# Fitting an antibody to a head-tail adaptor

This site on the head-tail adaptor from Camelimonas poses a mixed chemical problem. Its strands display arginines and glutamines beside small hydrophobic patches, while a nearby loop carries aspartates. A binder must accommodate both charges without burying polar groups unpaired.

Target sequence: MNATGVNGGGSRRRRIIIEQAVDTPDGAGGFSRVWSPQAAVWASFRLIRAAPRDMADRPALAVVWSVRLRWRDDLDGTRRLRDGARIFTILGGGDPDGRKAWLDVRVEEETA

Starting antibody Fv: VH: EVQLVQSGPELKKPGASVKVSCKASGYTFTSNQMNWVRQAPGQGLEWMGWIDTDTGKPTYADDFKGRFVFSLDTSVSTAYLQISSLKAEDTAVYYCERRRFFDNWGQGTLVTVSS VL: DIQVTQSPSSLSASVGDRVTITCITSTDIDSLLNWYQQKPGKVPKLLISGASTLQPGVPSRFSGSGSGTDFTLTISSLQPEDVATYYCLQIWNLPNTFGQGTKVEIK

Co-folded model of the target and the binder:
Amino acid sequence: MNATGVNGGGSRRRRIIIEQAVDTPDGAGGFSRVWSPQAAVWASFRLIRAAPRDMADRPALAVVWSVRLRWRDDLDGTRRLRDGARIFTILGGGDPDGRKAWLDVRVEEETA
Amino acid sequence: EVQLVQSGPELKKPGASVKVSCKASGYTFTSNQMNWVRQAPGQGLEWMGWIDTDTGKPTYADDFKGRFVFSLDTSVSTAYLQISSLKAEDTAVYYCERRRFFDNWGQGTLVTVSS
Amino acid sequence: DIQVTQSPSSLSASVGDRVTITCITSTDIDSLLNWYQQKPGKVPKLLISGASTLQPGVPSRFSGSGSGTDFTLTISSLQPEDVATYYCLQIWNLPNTFGQGTKVEIK
């Protein structure tokens, strides 16, 4: 399904990966976490915030996107989004019109 | 504990219909999609399609469009596979599988179609 | 539809041998490939998700590797309880597609 909206700079349909955290006991009373690819979906990204760097020695600020994809109810805190090497942490989301057709997810892009 | 319990084996004549049930427990049924997988005797696994357990919307592989119908009864956390106009080549074990994690399978339901 | 070619169709090996099973897909599927084990008379069991993620409770002698179109399941030291048919499944596109299966036997 093509989800390209039309408005806002940076809105483009792309194929992204939904990954599931898998926690495995490490034998020392803790857990190790790996991220397991679980689904590929079409999504469109709209930039919400990319604050410019004003100070030479300040850390890079996180970039926040709104990601629109077809409705699903399995994107919770145990999941993240990936586009190639780019990793996006889910901050929250909702059904924009209440019809369970689309899902808008707010994500923070991890910086290298 | 996640469990998927399927209905018992069926013996049918060609032209009849069958409805296989898959009752889920141990998780939130409506937040996990359900796959259906066929395995004919001595053959490999064949993905038939899946049903969105929240919306009830099914998706079928091309070979299963028509006589195969996925449905739900969310009040009893149960998915169904109905096969109409049964043919001998429909003889197989039919599995349900929780799609979200791909990790829990029903025990399988043998459907045998013979004259 | 994405074709998945699994090889070999069968193999026979001794206890302790290293066993390698491959799946090749007709198009790039990133790492959206699962591996299943089906012991005789049993239901399939997920071993590896997303090409390389070992599932909880699966022995560490099992491993998966690959991305794109070429994927490998490895059993580092074959055990008698590993007699089974192994299947890969691509989950990149609908319809999802199983490989044909690889029957593993002990010599």

All structures and binding effects here are computed, not measured. Binder residues are labelled VH or VL and numbered sequentially along each chain; residues without a chain label belong to the target. Each trial modifies the working design, the best so far, and is compared with it.

## Trial 1

What is the verdict on VH R100N + VL S31T?

Prediction: Detrimental. In CDR-H3, asparagine removes a positive charge near target R79 and hydrogen-bonds to D74. In CDR-L1, threonine trades contact with P37 for a hydrogen bond to R82. These reasonable-looking contacts do not explain the decline.

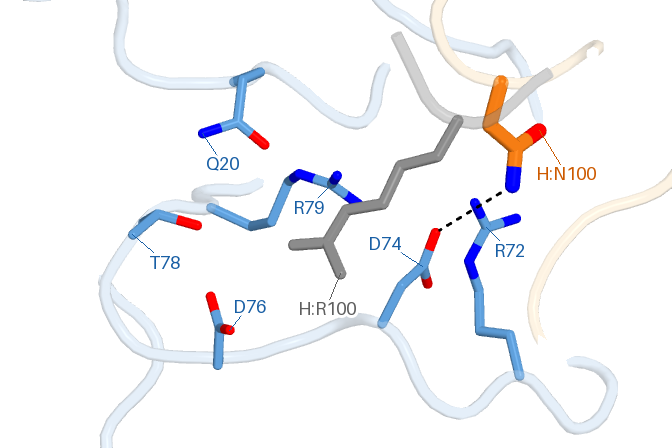
VH R100N near target D74 and R79, with the old side chain gray, the new one orange and target residues blue. In every panel, a dashed line is a polar contact in that particular model; the discussion ignores those that don't recur across predictions.

## Trial 2

Would VL T53S + VL W92D strengthen the binder's grip?

Prediction: No, it weakens it greatly, and no reliable pose emerges. VL T53 in CDR-L2 had touched target V22 and S36, while VL W92 in CDR-L3 covered R15, I17 and A40. Both replacements offer less nonpolar surface, a plausible cause.

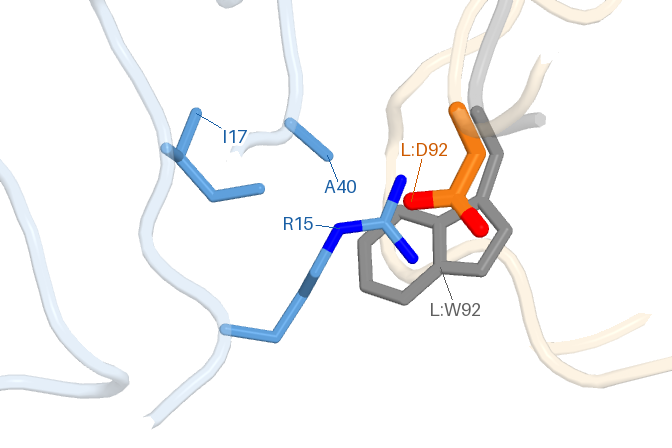
VL W92D laid onto the earlier pose, beside target R15, I17 and A40.

## Trial 3

What does VH S31K + VL W92E do to affinity?

Prediction: Lowers it sharply, leaving the pose uncertain. Lysine in CDR-H1 might complement target D73, and glutamate might complement R15. Yet an acid again replaces VL W92, suggesting that charge cannot stand in for its ring.

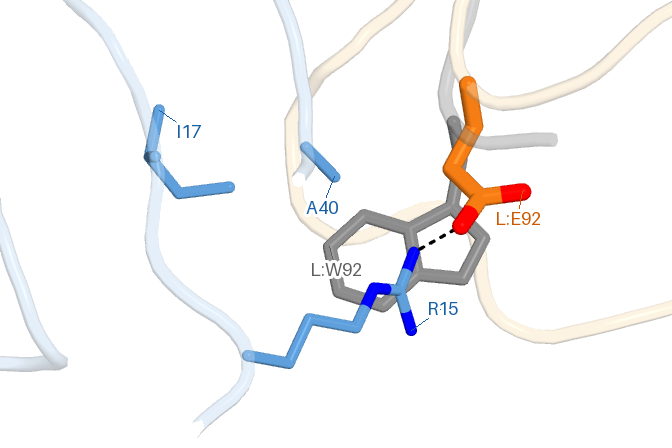
VL W92E with target R15, I17 and A40.

## Trial 4

Assume VL G50P + VL I91A is introduced. Does binding drop?

Prediction: Yes, steeply, with no dependable pose. VL G50 in CDR-L2 had only grazed target S36 and P37, and VL I91 in CDR-L3 had grazed Q38. Such light contacts explain little; proline may strain the loop, or alanine may leave a cavity.

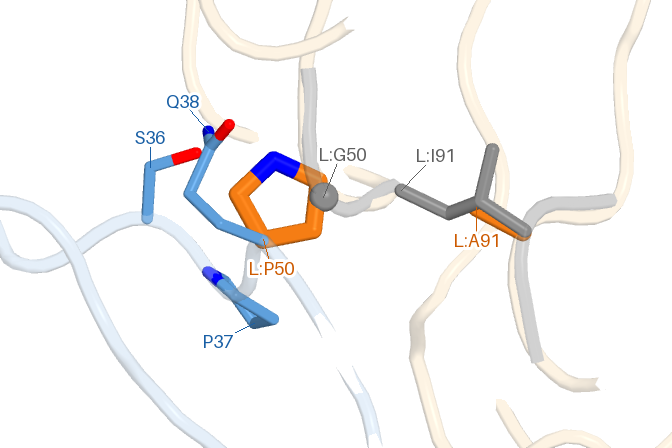
VL I91A + VL G50P laid onto the earlier pose, near target S36, P37 and Q38.

## Trial 5

Does the VH S31R + VH R100N variant bind more tightly than the working design?

Prediction: Yes, it does. Where serine hardly reached target D73, arginine lies against it, forms a salt bridge and hydrogen-bonds to its backbone. VH N100 gives up contact with D74 and only brushes Q38, but removes the like charge near R79. Both substitutions enter the working design.

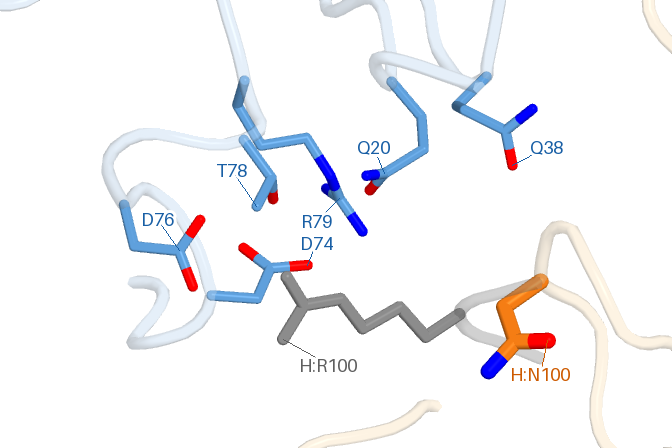
VH R100N among target Q38, D74 and R79.

## Trial 6

Will the target be bound less tightly after VL T53S + VL I91T?

Prediction: Yes, far less tightly, and the binder's placement is unresolved. VL T53 had touched and hydrogen-bonded to target S36, and VL I91 sat at the edge of Q38. Both become smaller and more polar, which may loosen packing.

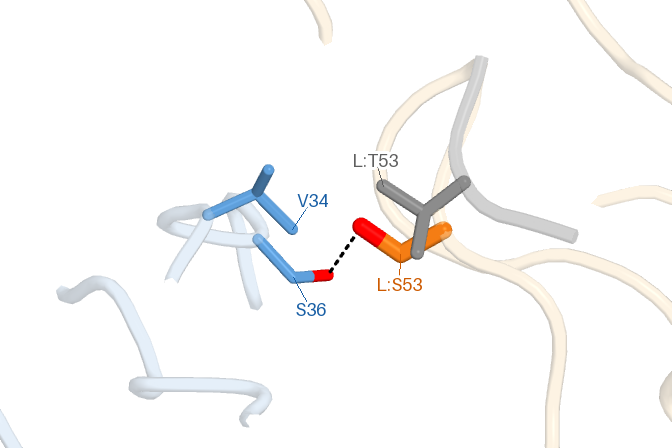
VL T53S beside target V34 and S36.

## Trial 7

What is the verdict on the reversion VH R31S?

Prediction: Detrimental. The salt bridge, backbone hydrogen bond and close packing with target D73 disappear, and a new bond from VL S31 to R82 does not compensate. This lone substitution shows that the arginine contributes in its own right.

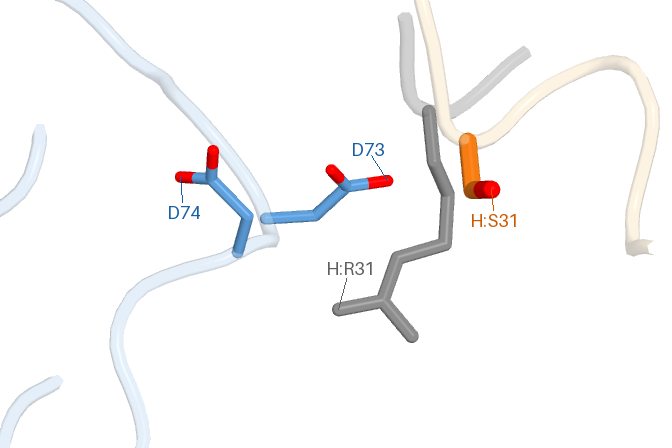
VH R31S near target D73 and D74.

## Trial 8

Would VH T30K + VL S49N strengthen the grip?

Prediction: No, it weakens it. In CDR-H1, lysine skims target D73 just as threonine did. At framework position VL 49, asparagine keeps the hydrogen bond to S36 and adds Q38. However, VH D54 loses its links to target W71 and K100, and VL L32 leaves Q38, so the local gain may cost fit elsewhere.

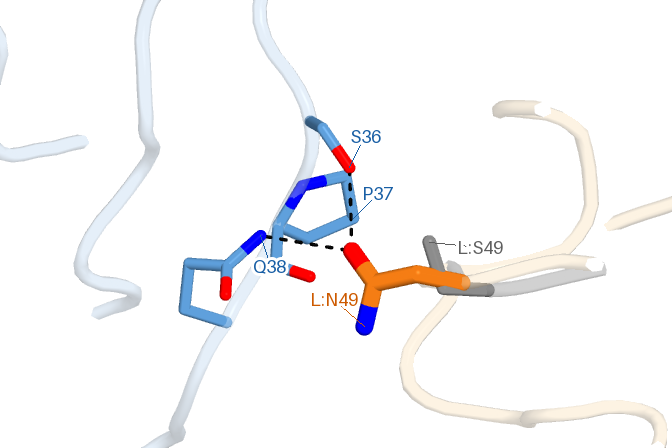
VL S49N with target S36, P37 and Q38.

## Trial 9

What does VH D54E + VL L32T do to affinity?

Prediction: Lowers it greatly, with no trustworthy pose. VH D54 in CDR-H2 had bonded to target W71 and K100, and longer glutamate may misplace the charge. VL L32 in CDR-L1 had nestled among I17, P37, Q38 and A39, a space threonine probably fills poorly.

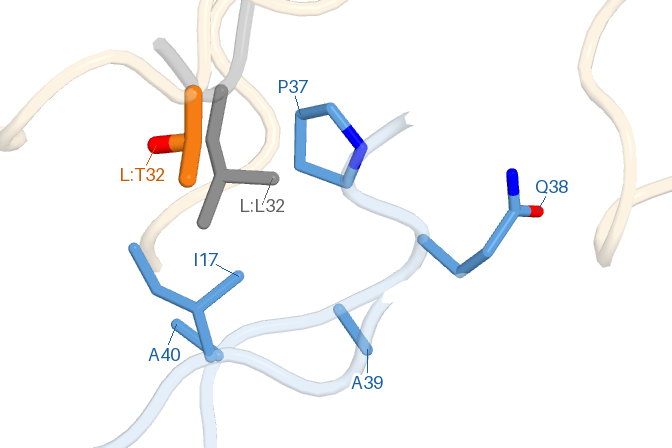
VL L32T facing target I17, P37, Q38, A39 and A40.

## Trial 10

Assume VL D30G + VL S49T is introduced. Does binding drop?

Prediction: Yes, drastically, and the pose becomes uncertain. Glycine removes the CDR-L1 side chain that touched target I17 and formed a salt bridge with R82. Threonine retains a hydroxyl, but its extra methyl may disturb the bond to S36. Either could be responsible.

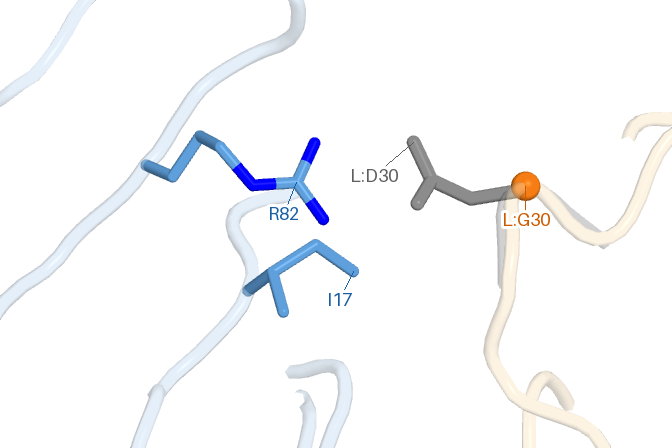
VL D30G laid onto the earlier pose, near target I17 and R82.

## Trial 11

Does the VL S49A variant bind more tightly?

Prediction: No, binding is weaker. Without the hydroxyl, the hydrogen bond to target S36 is gone. VL T53 also loses its bond to S36, VH D54 its bond to W71, and VH F101 its contact with V22. The serine may help seat the wider interface.

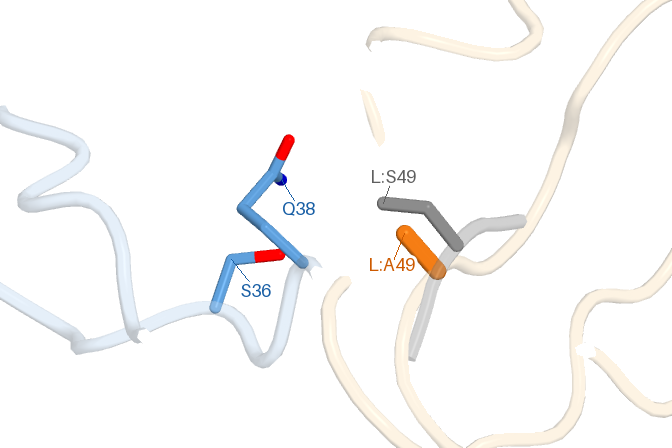
VL S49A near target S36 and Q38.

## Trial 12

Will the target be bound less tightly after VH F101P?

Prediction: No, about equally tightly. This CDR-H3 position loses contact with target V22 and S36 but keeps its backbone hydrogen bond to Q38. Neighbouring VH N100 gains bonds to D74 and R79, perhaps balancing the loss. The working design keeps phenylalanine.

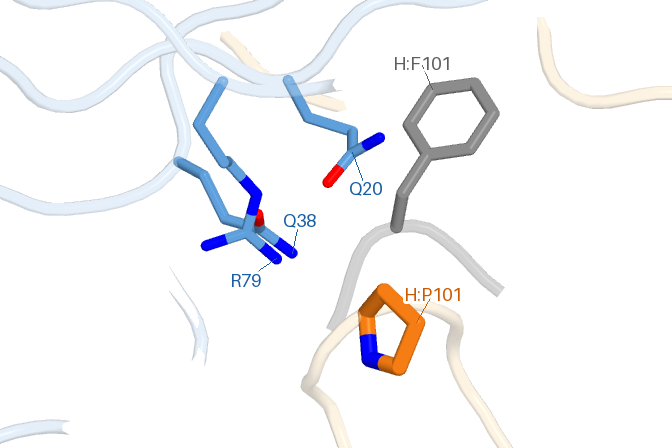
VH F101P near target Q20, Q38 and R79, with the old binder laid onto the new pose.

## Trial 13

What is the verdict on VL T53V + VL I91F?

Prediction: Beneficial. Valine gives up threonine's hydrogen bond to target S36 but still rests against it. Phenylalanine presses on Q38, which isoleucine scarcely reached, although VL L32 loses that contact. Added nonpolar surface may be the reason, but neither substitution can be credited alone. Both are carried forward.

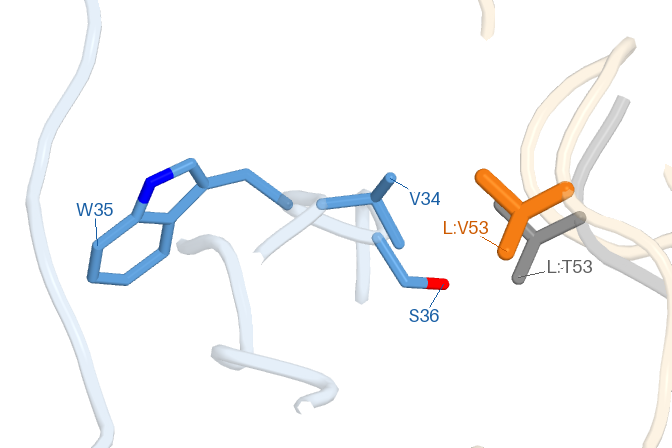
VL T53V beside target V34, W35 and S36.

## Trial 14

Would VL D30F + VL S49A strengthen the grip?

Prediction: No, it weakens it severely, and no credible pose is found. Phenylalanine might suit target I17 but cannot replace the salt bridge to R82. Alanine again removes the hydroxyl that bonded to S36, already an unfavorable change by itself.

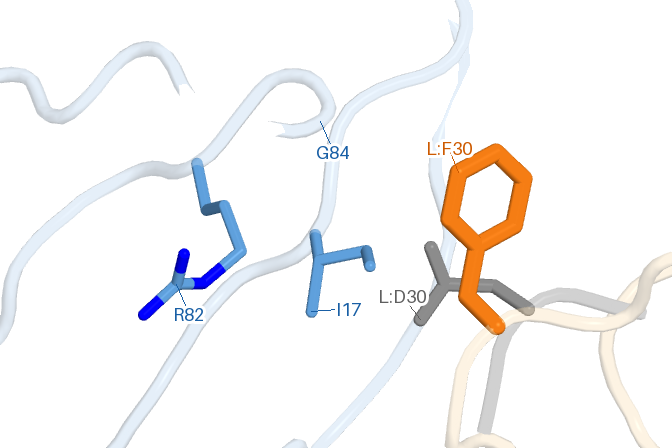
VL D30F near target I17, R82 and G84.

## Trial 15

What does VH F101P do to affinity in the current working design?

Prediction: Raises it. Phenylalanine's contacts with target V22, S36 and Q38 give way to proline lying against Q20. VH R99 gains a backbone hydrogen bond to Q38, while VH N100 touches Q38 and bonds to D74. VH D54 loses its bond to W71 but escapes the like charge of D73.

Proline is kept. It was neutral before VL V53 and VL F91 arrived, so its value appears to depend on its surroundings.

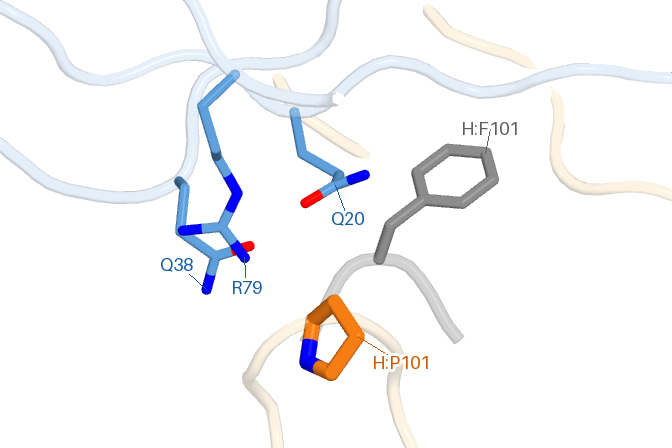
VH F101P with target Q20, Q38 and R79, the old binder laid onto the new pose.

## Trial 16

Assume VL D30A + VL N93Q is introduced. Does binding drop?

Prediction: Yes, substantially. Alanine forfeits the salt bridge to target R82, and the longer glutamine in CDR-L3 loses asparagine's hydrogen bond to R15. VL W92 also slips off I17, and VL V53 off V22. The polar links may have steadied this packing.

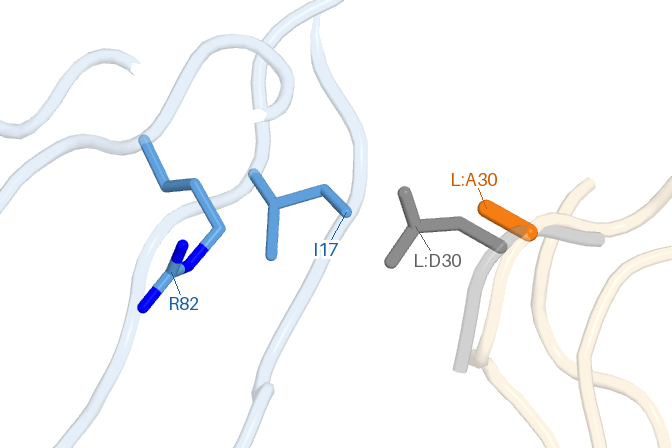
VL D30A near target I17 and R82.

## Trial 17

Does the VH R31W + VL L32I variant bind more tightly?

Prediction: No, binding is much weaker. Tryptophan loses the salt bridge and merely brushes target D73 and D74. Isoleucine, branching nearer the backbone than leucine, keeps I17 and P37 but misses A39 and A40. CDR-H3 also sheds contacts with Q20 and Q38.

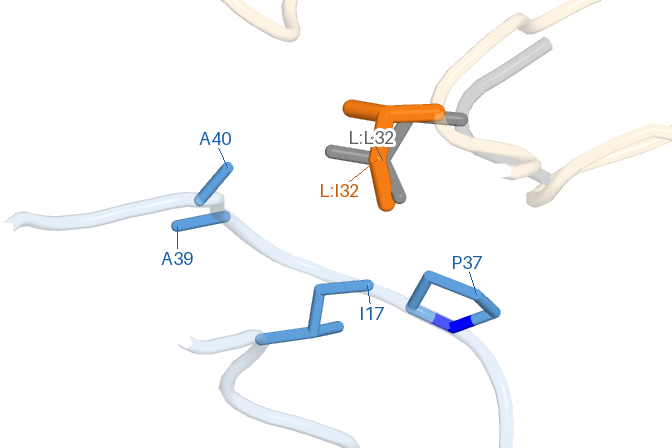
VL L32I with target I17, P37, A39 and A40.

## Trial 18

Will the target be bound less tightly after VL W92Y?

Prediction: No, about equally tightly. Tyrosine loses target I17 but preserves packing against R15 and A40 and the backbone hydrogen bond to R15. A smaller aromatic ring seems sufficient, though the working design retains tryptophan.

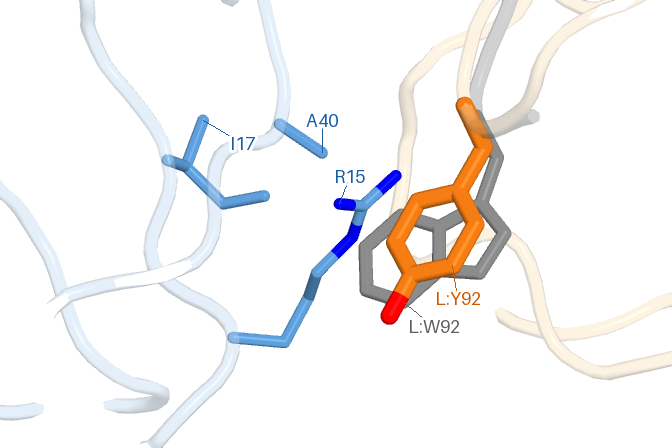
VL W92Y beside target R15, I17 and A40.

## What this target wants

The best design comes from trial 15 and carries VH S31R + R100N + F101P and VL T53V + I91F. It is predicted to bind far better than the start, with a confidently modelled interface.

Final sequence: VH: EVQLVQSGPELKKPGASVKVSCKASGYTFTRNQMNWVRQAPGQGLEWMGWIDTDTGKPTYADDFKGRFVFSLDTSVSTAYLQISSLKAEDTAVYYCERRNPFDNWGQGTLVTVSS VL: DIQVTQSPSSLSASVGDRVTITCITSTDIDSLLNWYQQKPGKVPKLLISGASVLQPGVPSRFSGSGSGTDFTLTISSLQPEDVATYYCLQFWNLPNTFGQGTKVEIK

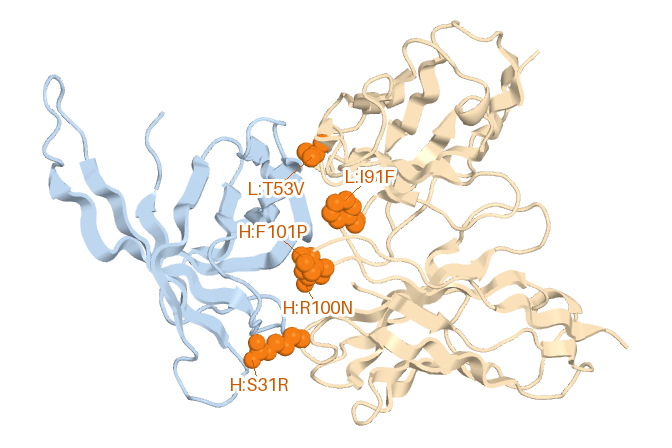
The final complex, with the target pale blue, the binder pale orange and side chains that differ from the start as orange spheres.

The predictions favor complementary charges: arginine at VH 31 for target D73, and aspartate at VL 30 for R82. Compact polar side chains supply hydrogen bonds, with VL S49 meeting S36, VL N93 meeting R15, and VH N100 meeting D74 and R79.

Along the strands, they favor nonpolar shapes. VL L32 fits among target I17, P37, A39 and A40, and tryptophan or tyrosine at VL 92 covers R15 and A40. The pair VL V53 and VL F91 spans V22, V34 and S36 through P37 and Q38. With that pair present, proline at VH 101 is preferred, lying against Q20.

Avoid serine at VH 31 and alanine at VL 49, each predicted to weaken binding alone. Be wary too of acids at VL 92, removing the VL 30 charge, replacing VL L32, or shrinking VL 53 or VL 91. These accompany large predicted losses, though always alongside another substitution.